# Nanobody substitutions against a Paenibacillus DUF1433 protein

The nanobody in this series covers a patch of beta strands and adjoining loops on a DUF1433 domain-containing protein from Paenibacillus. The strands present a mix of charged side chains and small serines, while the loops add methionine, tyrosine, valine and glycine. All structures and binding effects described here are computed, not measured.

Target sequence: MNKDEDAELISKAKTTAVQYLKEKYKLDVEITYAKKMPTYVNSKIDLRGHVIGHEKQEFSISVDYTTQKASGLGINPELEKVLIQNGTYPNTQNHLDK

Starting nanobody: QVQLVESGGGLVQPGGSLRLSCAASGRTEFIFEINWVRQPPGKGLEWVSGININDGDTTYADSVEGRFTIIRDNDKKMVYLQMTSLKTEDTAVYYCARTDEDDDDFDYEGQGTQVTVSS

Modelled complex:
Amino acid sequence: MNKDEDAELISKAKTTAVQYLKEKYKLDVEITYAKKMPTYVNSKIDLRGHVIGHEKQEFSISVDYTTQKASGLGINPELEKVLIQNGTYPNTQNHLDK
Amino acid sequence: QVQLVESGGGLVQPGGSLRLSCAASGRTEFIFEINWVRQPPGKGLEWVSGININDGDTTYADSVEGRFTIIRDNDKKMVYLQMTSLKTEDTAVYYCARTDEDDDDFDYEGQGTQVTVSS
């Protein structure tokens, strides 16, 4: 029962993340990891993936499954360089591995 | 492979304060949440607080909200738990952990840090 509901929430979160990354960053991505957090912790689904055709351009992002808002975009150096060069990502020190 | 190591525990009087530290190392690029969990004497593991490393969102168990503050310092790869207004019920071994892939289990590797609140 909970696993079926989680699968539906995860599927919707993947769609949200793909659309968000396409619209805001002009990225075509593939999601390769998804995890729903326990409800008592938060209402987010954690997602990781990469740019299609560029497996080393990796990202992470969370989707709140109650609001369908994406947040917390994390990117590795390969993707960060691309986004900074494209003018779509500020050069900041918000990542754990800056 | 991610390693999380706790420190900062100690003996404190009721009403006192402590700050616990969680140092992250290894492959940290895509840690989403870091959580504090605790194990009181003779009891099971209890979730205390969590923070999303990437957006800074925090959550707290009802029993600690208003007294504990979880803080990140991404530059230093550290997460802290600032505890105030400590009660004897807060006595426990504290761990920092990632959420396990199974439902409510937490994945922790450190030895934990003992917090004892006693007169």
């Amino acid at each position: 029962m909970n696993k079926d509901e989680d699968a539906e929430l995860i599927s919707k979160a993947k769609t949200t993340a793909v659309q968000y990354l396409k619209e805001k960053y002009k990225l075509d991505v593939e999601i390769t990891y998804a995890k729903k957090m326990p409800t008592y912790v938060n209402s987010k689904i954690d997602l990781r993936g990469h740019v299609i055709g560029h497996e080393k351009q990796e990202f992470s992002i969370s989707v709140d499954y109650t609001t369908q808002k994406a947040s917390g975009l994390g990117i590795n150096p390969e993707l960060e360089k691309v986004l900074i060069q494209n003018g779509t990502y500020p050069n900041t020190q918000n990542h754990l591995d800056k | 492979q991610v390693q999380l190591v706790e420190s900062g525990g100690g003996l404190v009087q009721p009403g006192g304060s402590l700050r616990l530290s969680c140092a992250a190392s290894g492959r940290t690029e895509f840690i989403f949440e870091i959580n504090w969990v605790r194990q009181p004497p003779g009891k099971g593991l209890e979730w205390v607080s969590g923070i999303n490393i990437n957006d800074g969102d925090t959550t707290y168990a009802d029993s600690v909200e208003g007294r504990f503050t979880i803080i990140r310092d991404n530059d230093k790869k550290m997460v802290y738990l600032q505890m105030t207004s400590l009660k004897t019920e807060d006595t426990a071994v504290y761990y920092c952990a990632r959420t396990d892939e199974d439902d409510d289990d937490f994945d922790y590797e450190g030895q934990g840090t003992q917090v004892t609140v006693s007169s």

Each design makes one or more substitutions in the parent, meaning the best nanobody so far, and is compared with it. Substitutions are always in the binder, and residues are numbered sequentially along each chain, not by an antibody scheme.

1. What does T28->Y/I53->V/D55->S/F106->L do to the starting nanobody? The predicted effect is strongly negative. In the parent, binder D55 forms a salt bridge with target K44 and a hydrogen bond with target S71. Binder I53 and F106 rest against target L96 and Y40, respectively, while T28 only grazes the surface. Serine cannot keep the salt bridge, but the variant has no reliable modelled pose, and none of the four substitutions can be singled out.

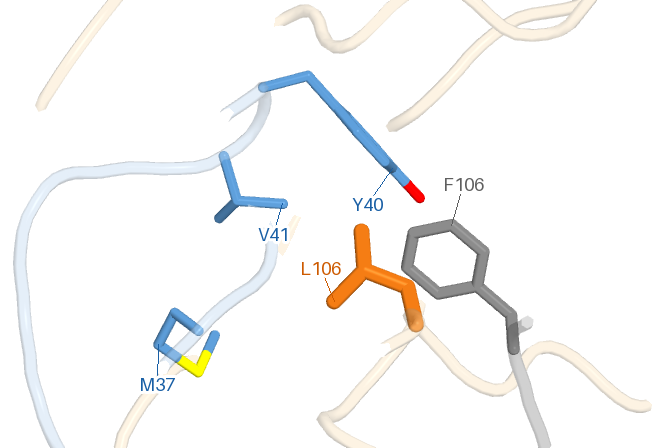
F106->L beside target M37, Y40 and V41, with the old side chain in gray, the new one in orange and target residues in blue. Only one of the repeated predictions is pictured each time, with dashes for its possible hydrogen bonds; only those that persist from model to model count as bonds in the text.

2. How does N54->L/F106->I fare? It is predicted to impair binding severely. Binder N54 lies against target G72, and binder F106 against target Y40. The design trades a polar amide and an aromatic ring for branched hydrocarbons. Either exchange could spoil the fit, but the new complex is too uncertain to show which.

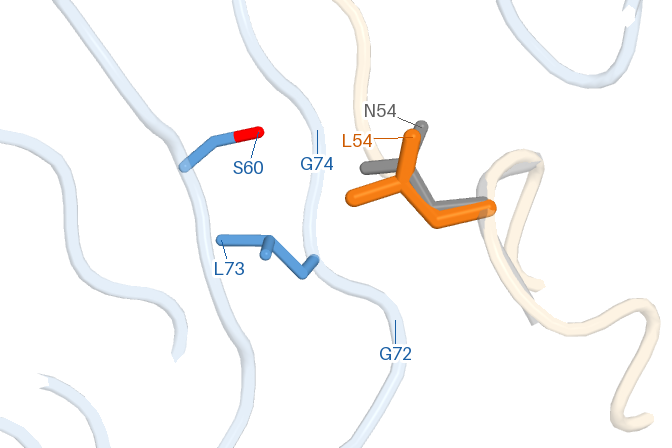
N54->L laid onto the parent's pose, near target S60, G72, L73 and G74.

3. What follows from E29->K/I53->L/D55->L/D102->Y? The combination is expected to reduce affinity, so the starting nanobody remains the parent. Binder E29 sits near the like charge of target D97, where a lysine might seem welcome. However, leucine at binder position 55 can form neither the salt bridge to target K44 nor the hydrogen bond to S71. That loss may outweigh any benefit, though there is no dependable pose to check.

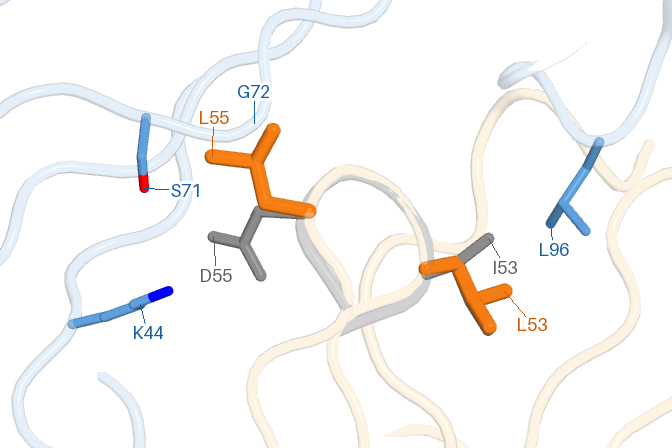
D55->L and I53->L laid onto the parent's pose, with target K44, S71, G72 and L96.

4. What is the effect of N52->Y? It is predicted to improve binding greatly, and this design becomes the parent. The binder's asparagine makes a hydrogen bond to target S62. Tyrosine reaches farther, hydrogen bonding to target N42 and D46 and lying against both of them and K44. A broad ring with a polar tip probably suits this spot because it covers surface while still giving polar groups a partner. Binder F30 also gains contact with target I75.

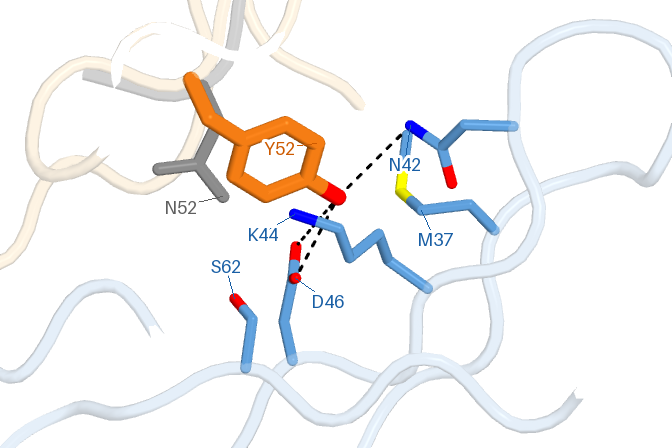
N52->Y among target M37, N42, K44, D46 and S62.

5. How does D57->G/E101->F compare with its parent? Affinity is expected to fall sharply. Both binder acids form salt bridges in the parent, D57 with target K44 and E101 with target R48, and E101 also leans on target Y33. Neither replacement carries a charge. Losing these pairings is a plausible cause, but the variant cannot be placed with confidence and the two effects cannot be separated.

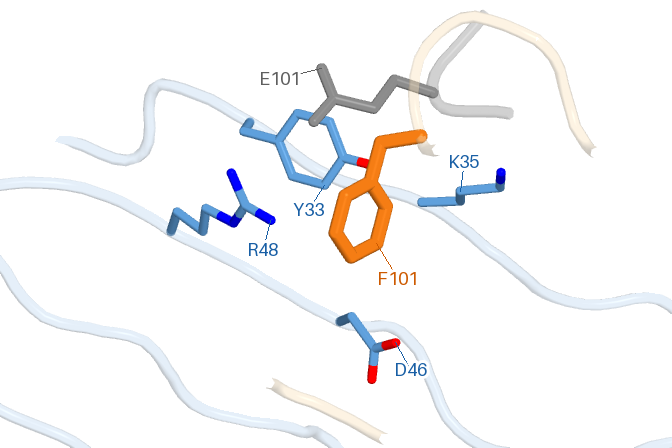
E101->F near target Y33, K35, D46 and R48.

6. What happens with F32->D? This substitution has a large negative predicted effect. The ring of binder F32 lies across the strands, touching target Y33, D46, L47, R48 and S60. No trustworthy pose emerges for aspartate, but it would offer much less nonpolar surface and put a negative charge near target D46.

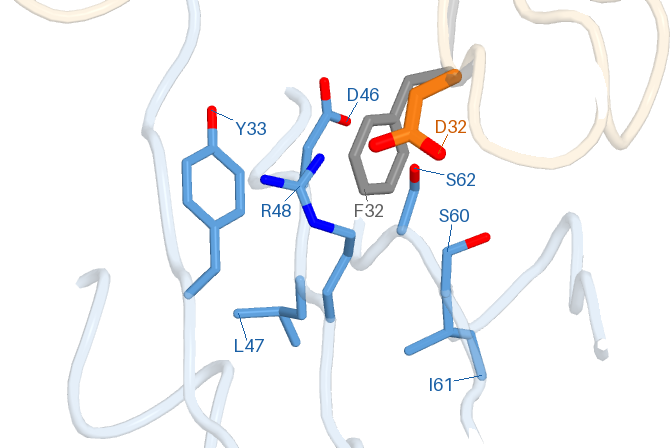
F32->D laid onto the parent's pose, with target Y33, D46, L47, R48 and S60.

7. And what about F32->Y? It too is predicted to impair binding severely. Tyrosine keeps the ring and adds only a hydroxyl, yet the binder's placement becomes uncertain. One inference is that the site around target L47 and S60 has no room or partner for a polar tip, even though charged residues surround it.

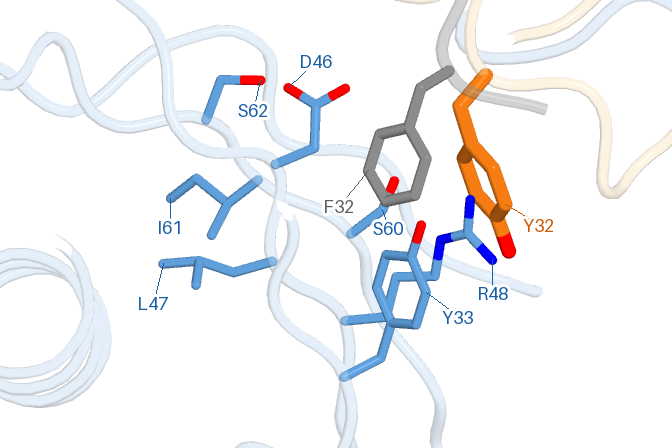
F32->Y beside target Y33, D46, L47, R48 and S60.

8. Does F106->Y change the prediction? Yes, it is expected to reduce affinity. In this parent, binder F106 only brushes target Y40 and V41, and tyrosine makes similarly light contact with target M37 and V41. Elsewhere, binder E33, D55 and D104 lose their contacts with target M37, G72 and P38, respectively. The cost may come from a shift in how the nanobody sits, since the local contacts explain little.

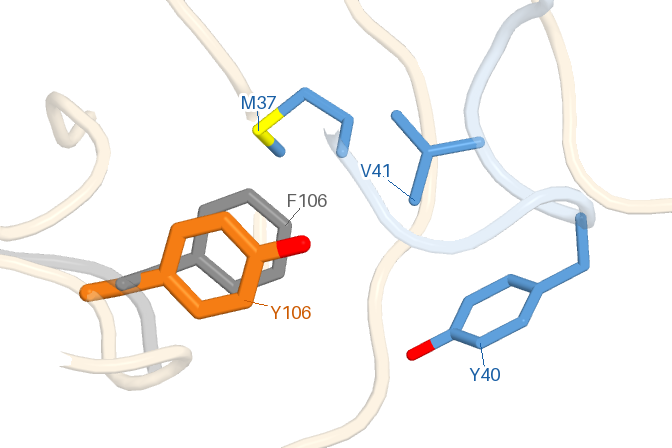
F106->Y with target M37, Y40 and V41.

9. What comes of F32->M/T59->W? The predicted effect is positive, and both substitutions pass into the next parent. Binder M32 keeps contact with target D46, R48 and S60, giving up Y33 and L47 but reaching I61. At binder position 59, threonine's hydrogen bond to the backbone of target V41 gives way to a large ring against target N42 and K44. The pair comes out ahead even though binder D55 loses its bonds to target K44 and S71. This comparison alone cannot divide the credit.

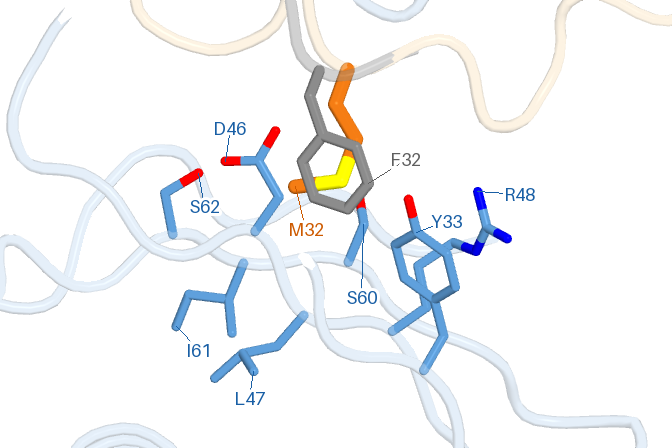
F32->M among target Y33, D46, L47, R48, S60 and I61.

10. How does the interface respond to M32->V? Binding is predicted to be much weaker. Methionine spans target D46, R48, S60 and I61, whereas valine reaches only D46, and binder D104 loses its salt bridge to target K35. Together with the aspartate and tyrosine results, this suggests that position 32 needs a side chain that is both nonpolar and long enough to cross the strands.

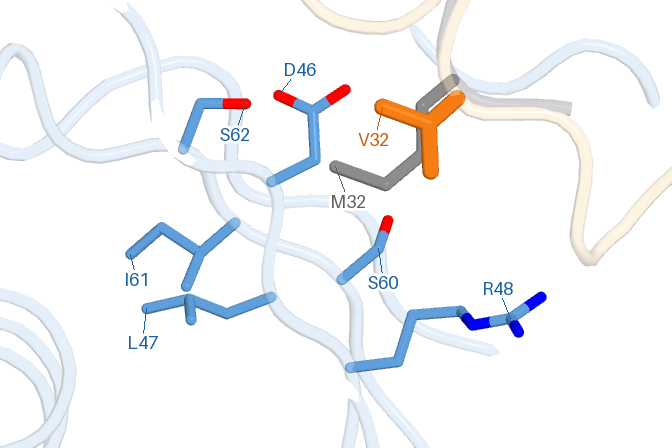
M32->V facing target D46, R48, S60 and I61.

11. Where does E29->N/M32->F/D100->N/D105->E rank? It is expected to enhance affinity, and all four substitutions are carried forward. Binder F32 regains target L47, while binder N29 removes a negative charge near target D97. Binder N100 keeps the backbone hydrogen bond to target K35, and position 105 has no lasting target contact before or after. Binder F30 adds contact with target G74, as does binder Y52 with target N42 and S62. Better packing and less repulsion may both contribute, but neither is isolated.

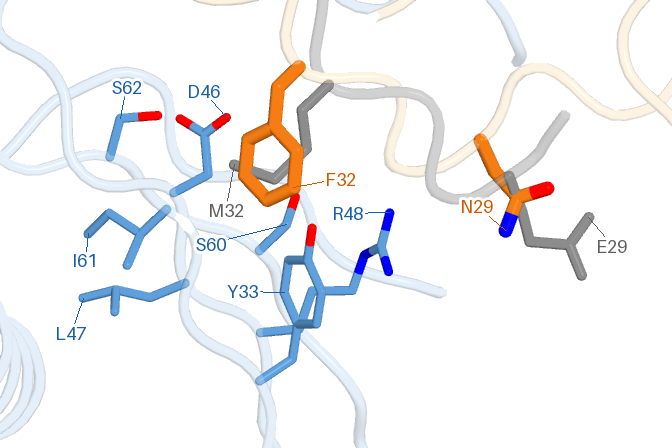
M32->F and E29->N, shown with target D46, L47, R48, S60 and I61.

12. What difference does D55->E make? Its predicted effect is strongly negative. Glutamate makes the same salt bridge to target K44 and hydrogen bond to target S71 that aspartate makes in this parent, but it rests on G72 instead of S71. Meanwhile, binder F30 loses target F59 and N76, and binder Y52 loses target S62. The extra methylene may keep the local bonds at the price of nudging the aromatic residues out of place.

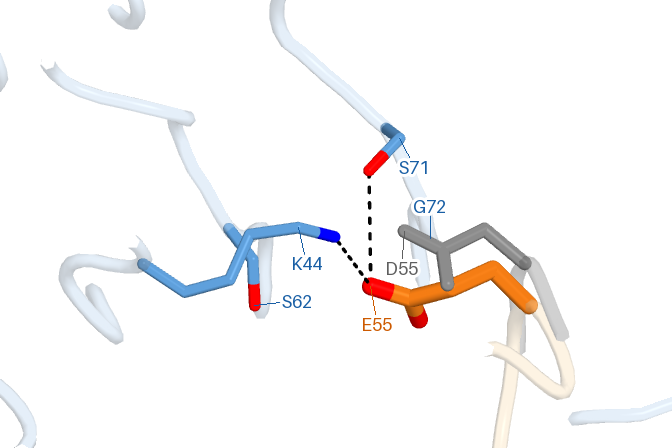
D55->E next to target K44, S62, S71 and G72.

13. How does Y52->M turn out? It is expected to reduce affinity greatly. Methionine touches only target K44, giving up tyrosine's hydrogen bonds to target N42 and D46 and its contact with S62. A new hydrogen bond from binder E33 to target N42 does not make up the difference. Asparagine offers polarity at position 52 and methionine offers length, but the site appears to favor having both.

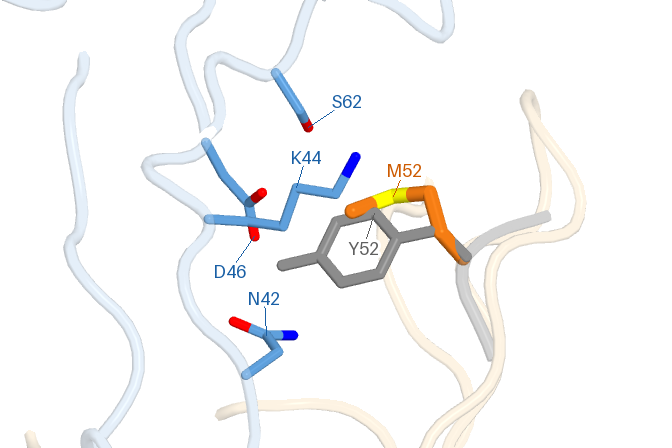
Y52->M with target N42, K44, D46 and S62.

14. What does W59->T do on its own? Returning to threonine is predicted to impair binding, so tryptophan stays. Threonine recovers its hydrogen bond to the backbone of target V41 and still touches V41 and N42, but it does not reach K44. Binder Y52 also loses target S62. Although binder T28, F30 and E33 gain hydrogen bonds, tryptophan's broader coverage seems to be worth more, which supports a role for it in design 9.

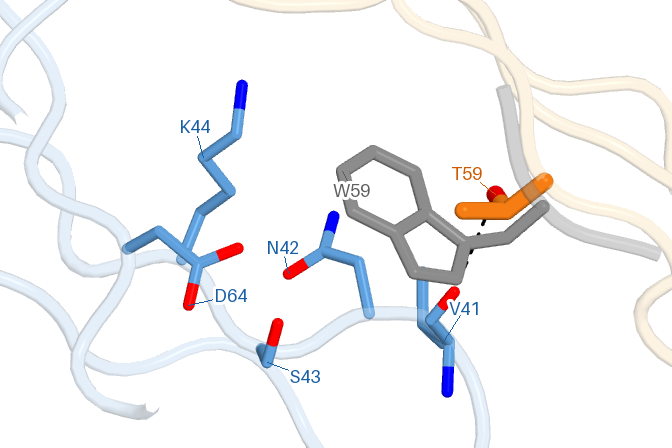
W59->T beside target V41, N42, S43, K44 and D64.

15. What is the result of N29->E/Y52->E/N54->F/W59->T? A large loss of affinity is predicted, with no reliable bound arrangement. The design returns an acid to the vicinity of target D97 and replaces binder Y52 with another acid near target D46. It also removes binder W59 and N54, the latter hydrogen bonded to the backbone of target G72. With so many possible costs, it says little about phenylalanine at position 54 alone.

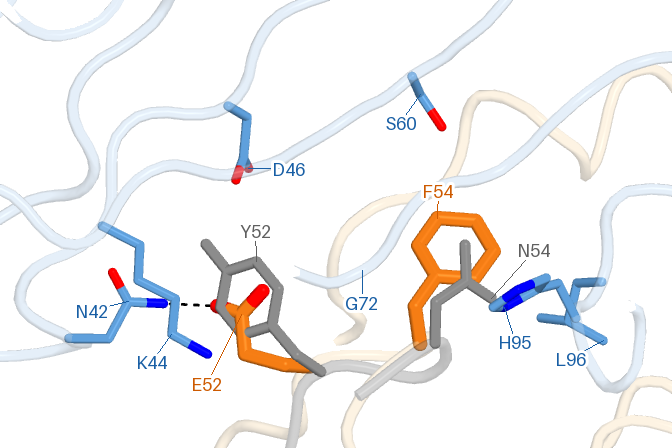
Y52->E and N54->F, with target N42, K44, D46, S60 and G72.

16. How does E33->T affect the design? It is predicted to improve binding, and the variant becomes the parent. Binder E33 sits close to target D46, placing two negative charges together. Threonine is neutral and makes no persistent target contact, and a second like-charge pairing, between binder R98 and target R48, also disappears. The gain most likely comes from relieving repulsion, since no new contact forms.

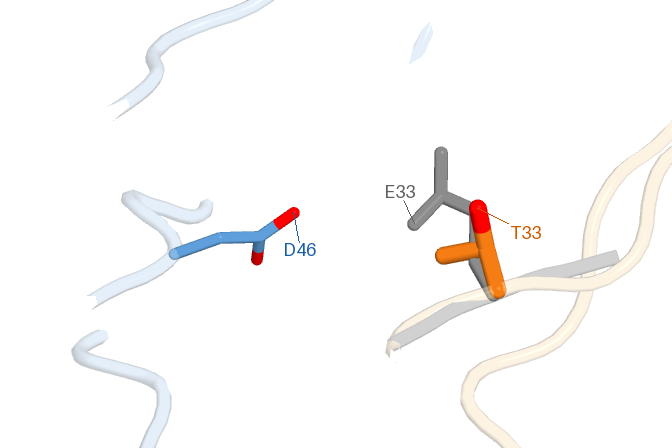
E33->T near target D46.

17. What does F30->R bring? The predicted effect is large and negative. Binder F30 spreads over target E58, F59 and S60 on a strand and G74, I75 and N76 in a loop. Arginine exchanges that packing for a salt bridge to target E58 and contact with target R48, including a backbone hydrogen bond, but it also brings its positive charge close to R48. The new polar bonds apparently cannot replace a ring that covers both strand and loop.

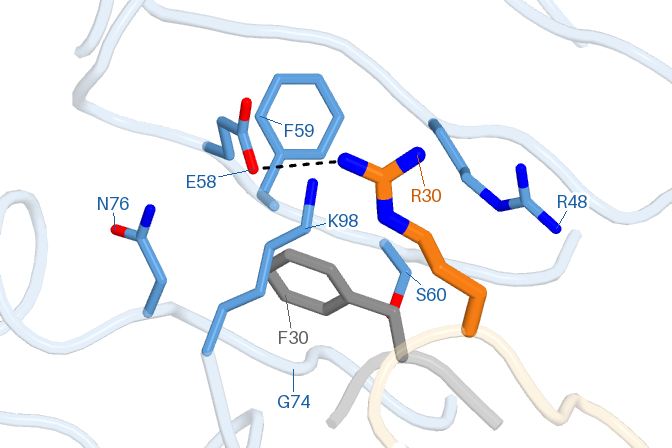
F30->R among target R48, E58, F59, S60, G74 and N76.

18. How does D57->G/W59->L perform? It is expected to reduce affinity sharply, and the parent is kept. Glycine removes binder D57's salt bridge with target K44, and leucine touches target N42 but not V41. Nearby, binder W47 loses target Y40, and binder Y52 loses packing against target N42 and S62. Both designs containing D57->G fare very poorly, which suggests that the aspartate matters, although it is never changed alone.

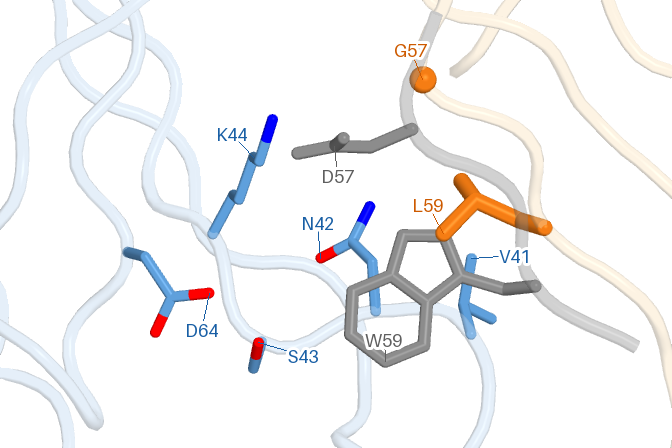
W59->L and D57->G, with target V41, N42, S43, K44 and D64.

The best nanobody overall is design 16, which is predicted to bind far better than the start and has a confidently modelled interface. It differs from the start by E29->N/E33->T/N52->Y/T59->W/D100->N/D105->E.

Final nanobody: QVQLVESGGGLVQPGGSLRLSCAASGRTNFIFTINWVRQPPGKGLEWVSGIYINDGDTWYADSVEGRFTIIRDNDKKMVYLQMTSLKTEDTAVYYCARTNEDDDEFDYEGQGTQVTVSS

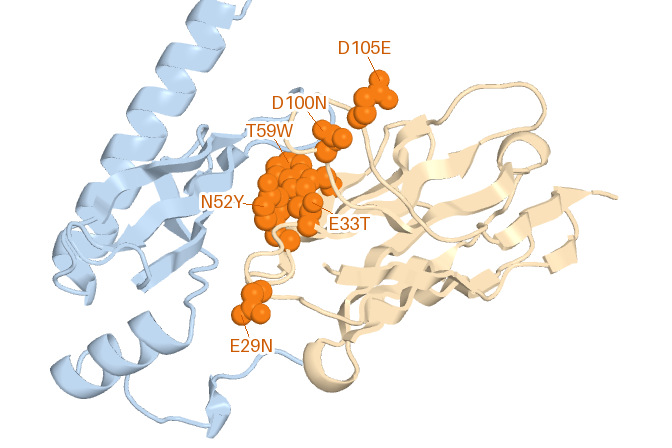
The whole final complex, with the target in pale blue, the binder in pale orange and the side chains that differ from the start as orange spheres.

Against this target, the predictions favor a set of large side chains, each with its own requirements. Binder position 30 does well with phenylalanine spanning the strand and loop around target F59 and I75. Position 32 favors a large nonpolar residue over target D46, R48 and S60: phenylalanine fits and methionine appears tolerated, while valine, aspartate and tyrosine fare badly. Position 52 favors tyrosine, which combines packing with hydrogen bonds to target N42 and D46. Position 59 favors tryptophan against target V41 and N42, next to where binder W47 meets target Y40 and V41. At position 106, phenylalanine is preferred to tyrosine.

Around these residues, the favored design pairs acids with the target's bases. Binder D55 and D57 meet target K44, binder E101 meets target R48, and binder D104 meets target K35. Only D55 is varied alone, and there the shorter aspartate is strongly preferred to glutamate. The predictions argue against an acid at binder position 33 near target D46 and, less certainly, at position 29 near target D97. They also argue against giving up a well-seated ring merely to gain a hydrogen bond or salt bridge.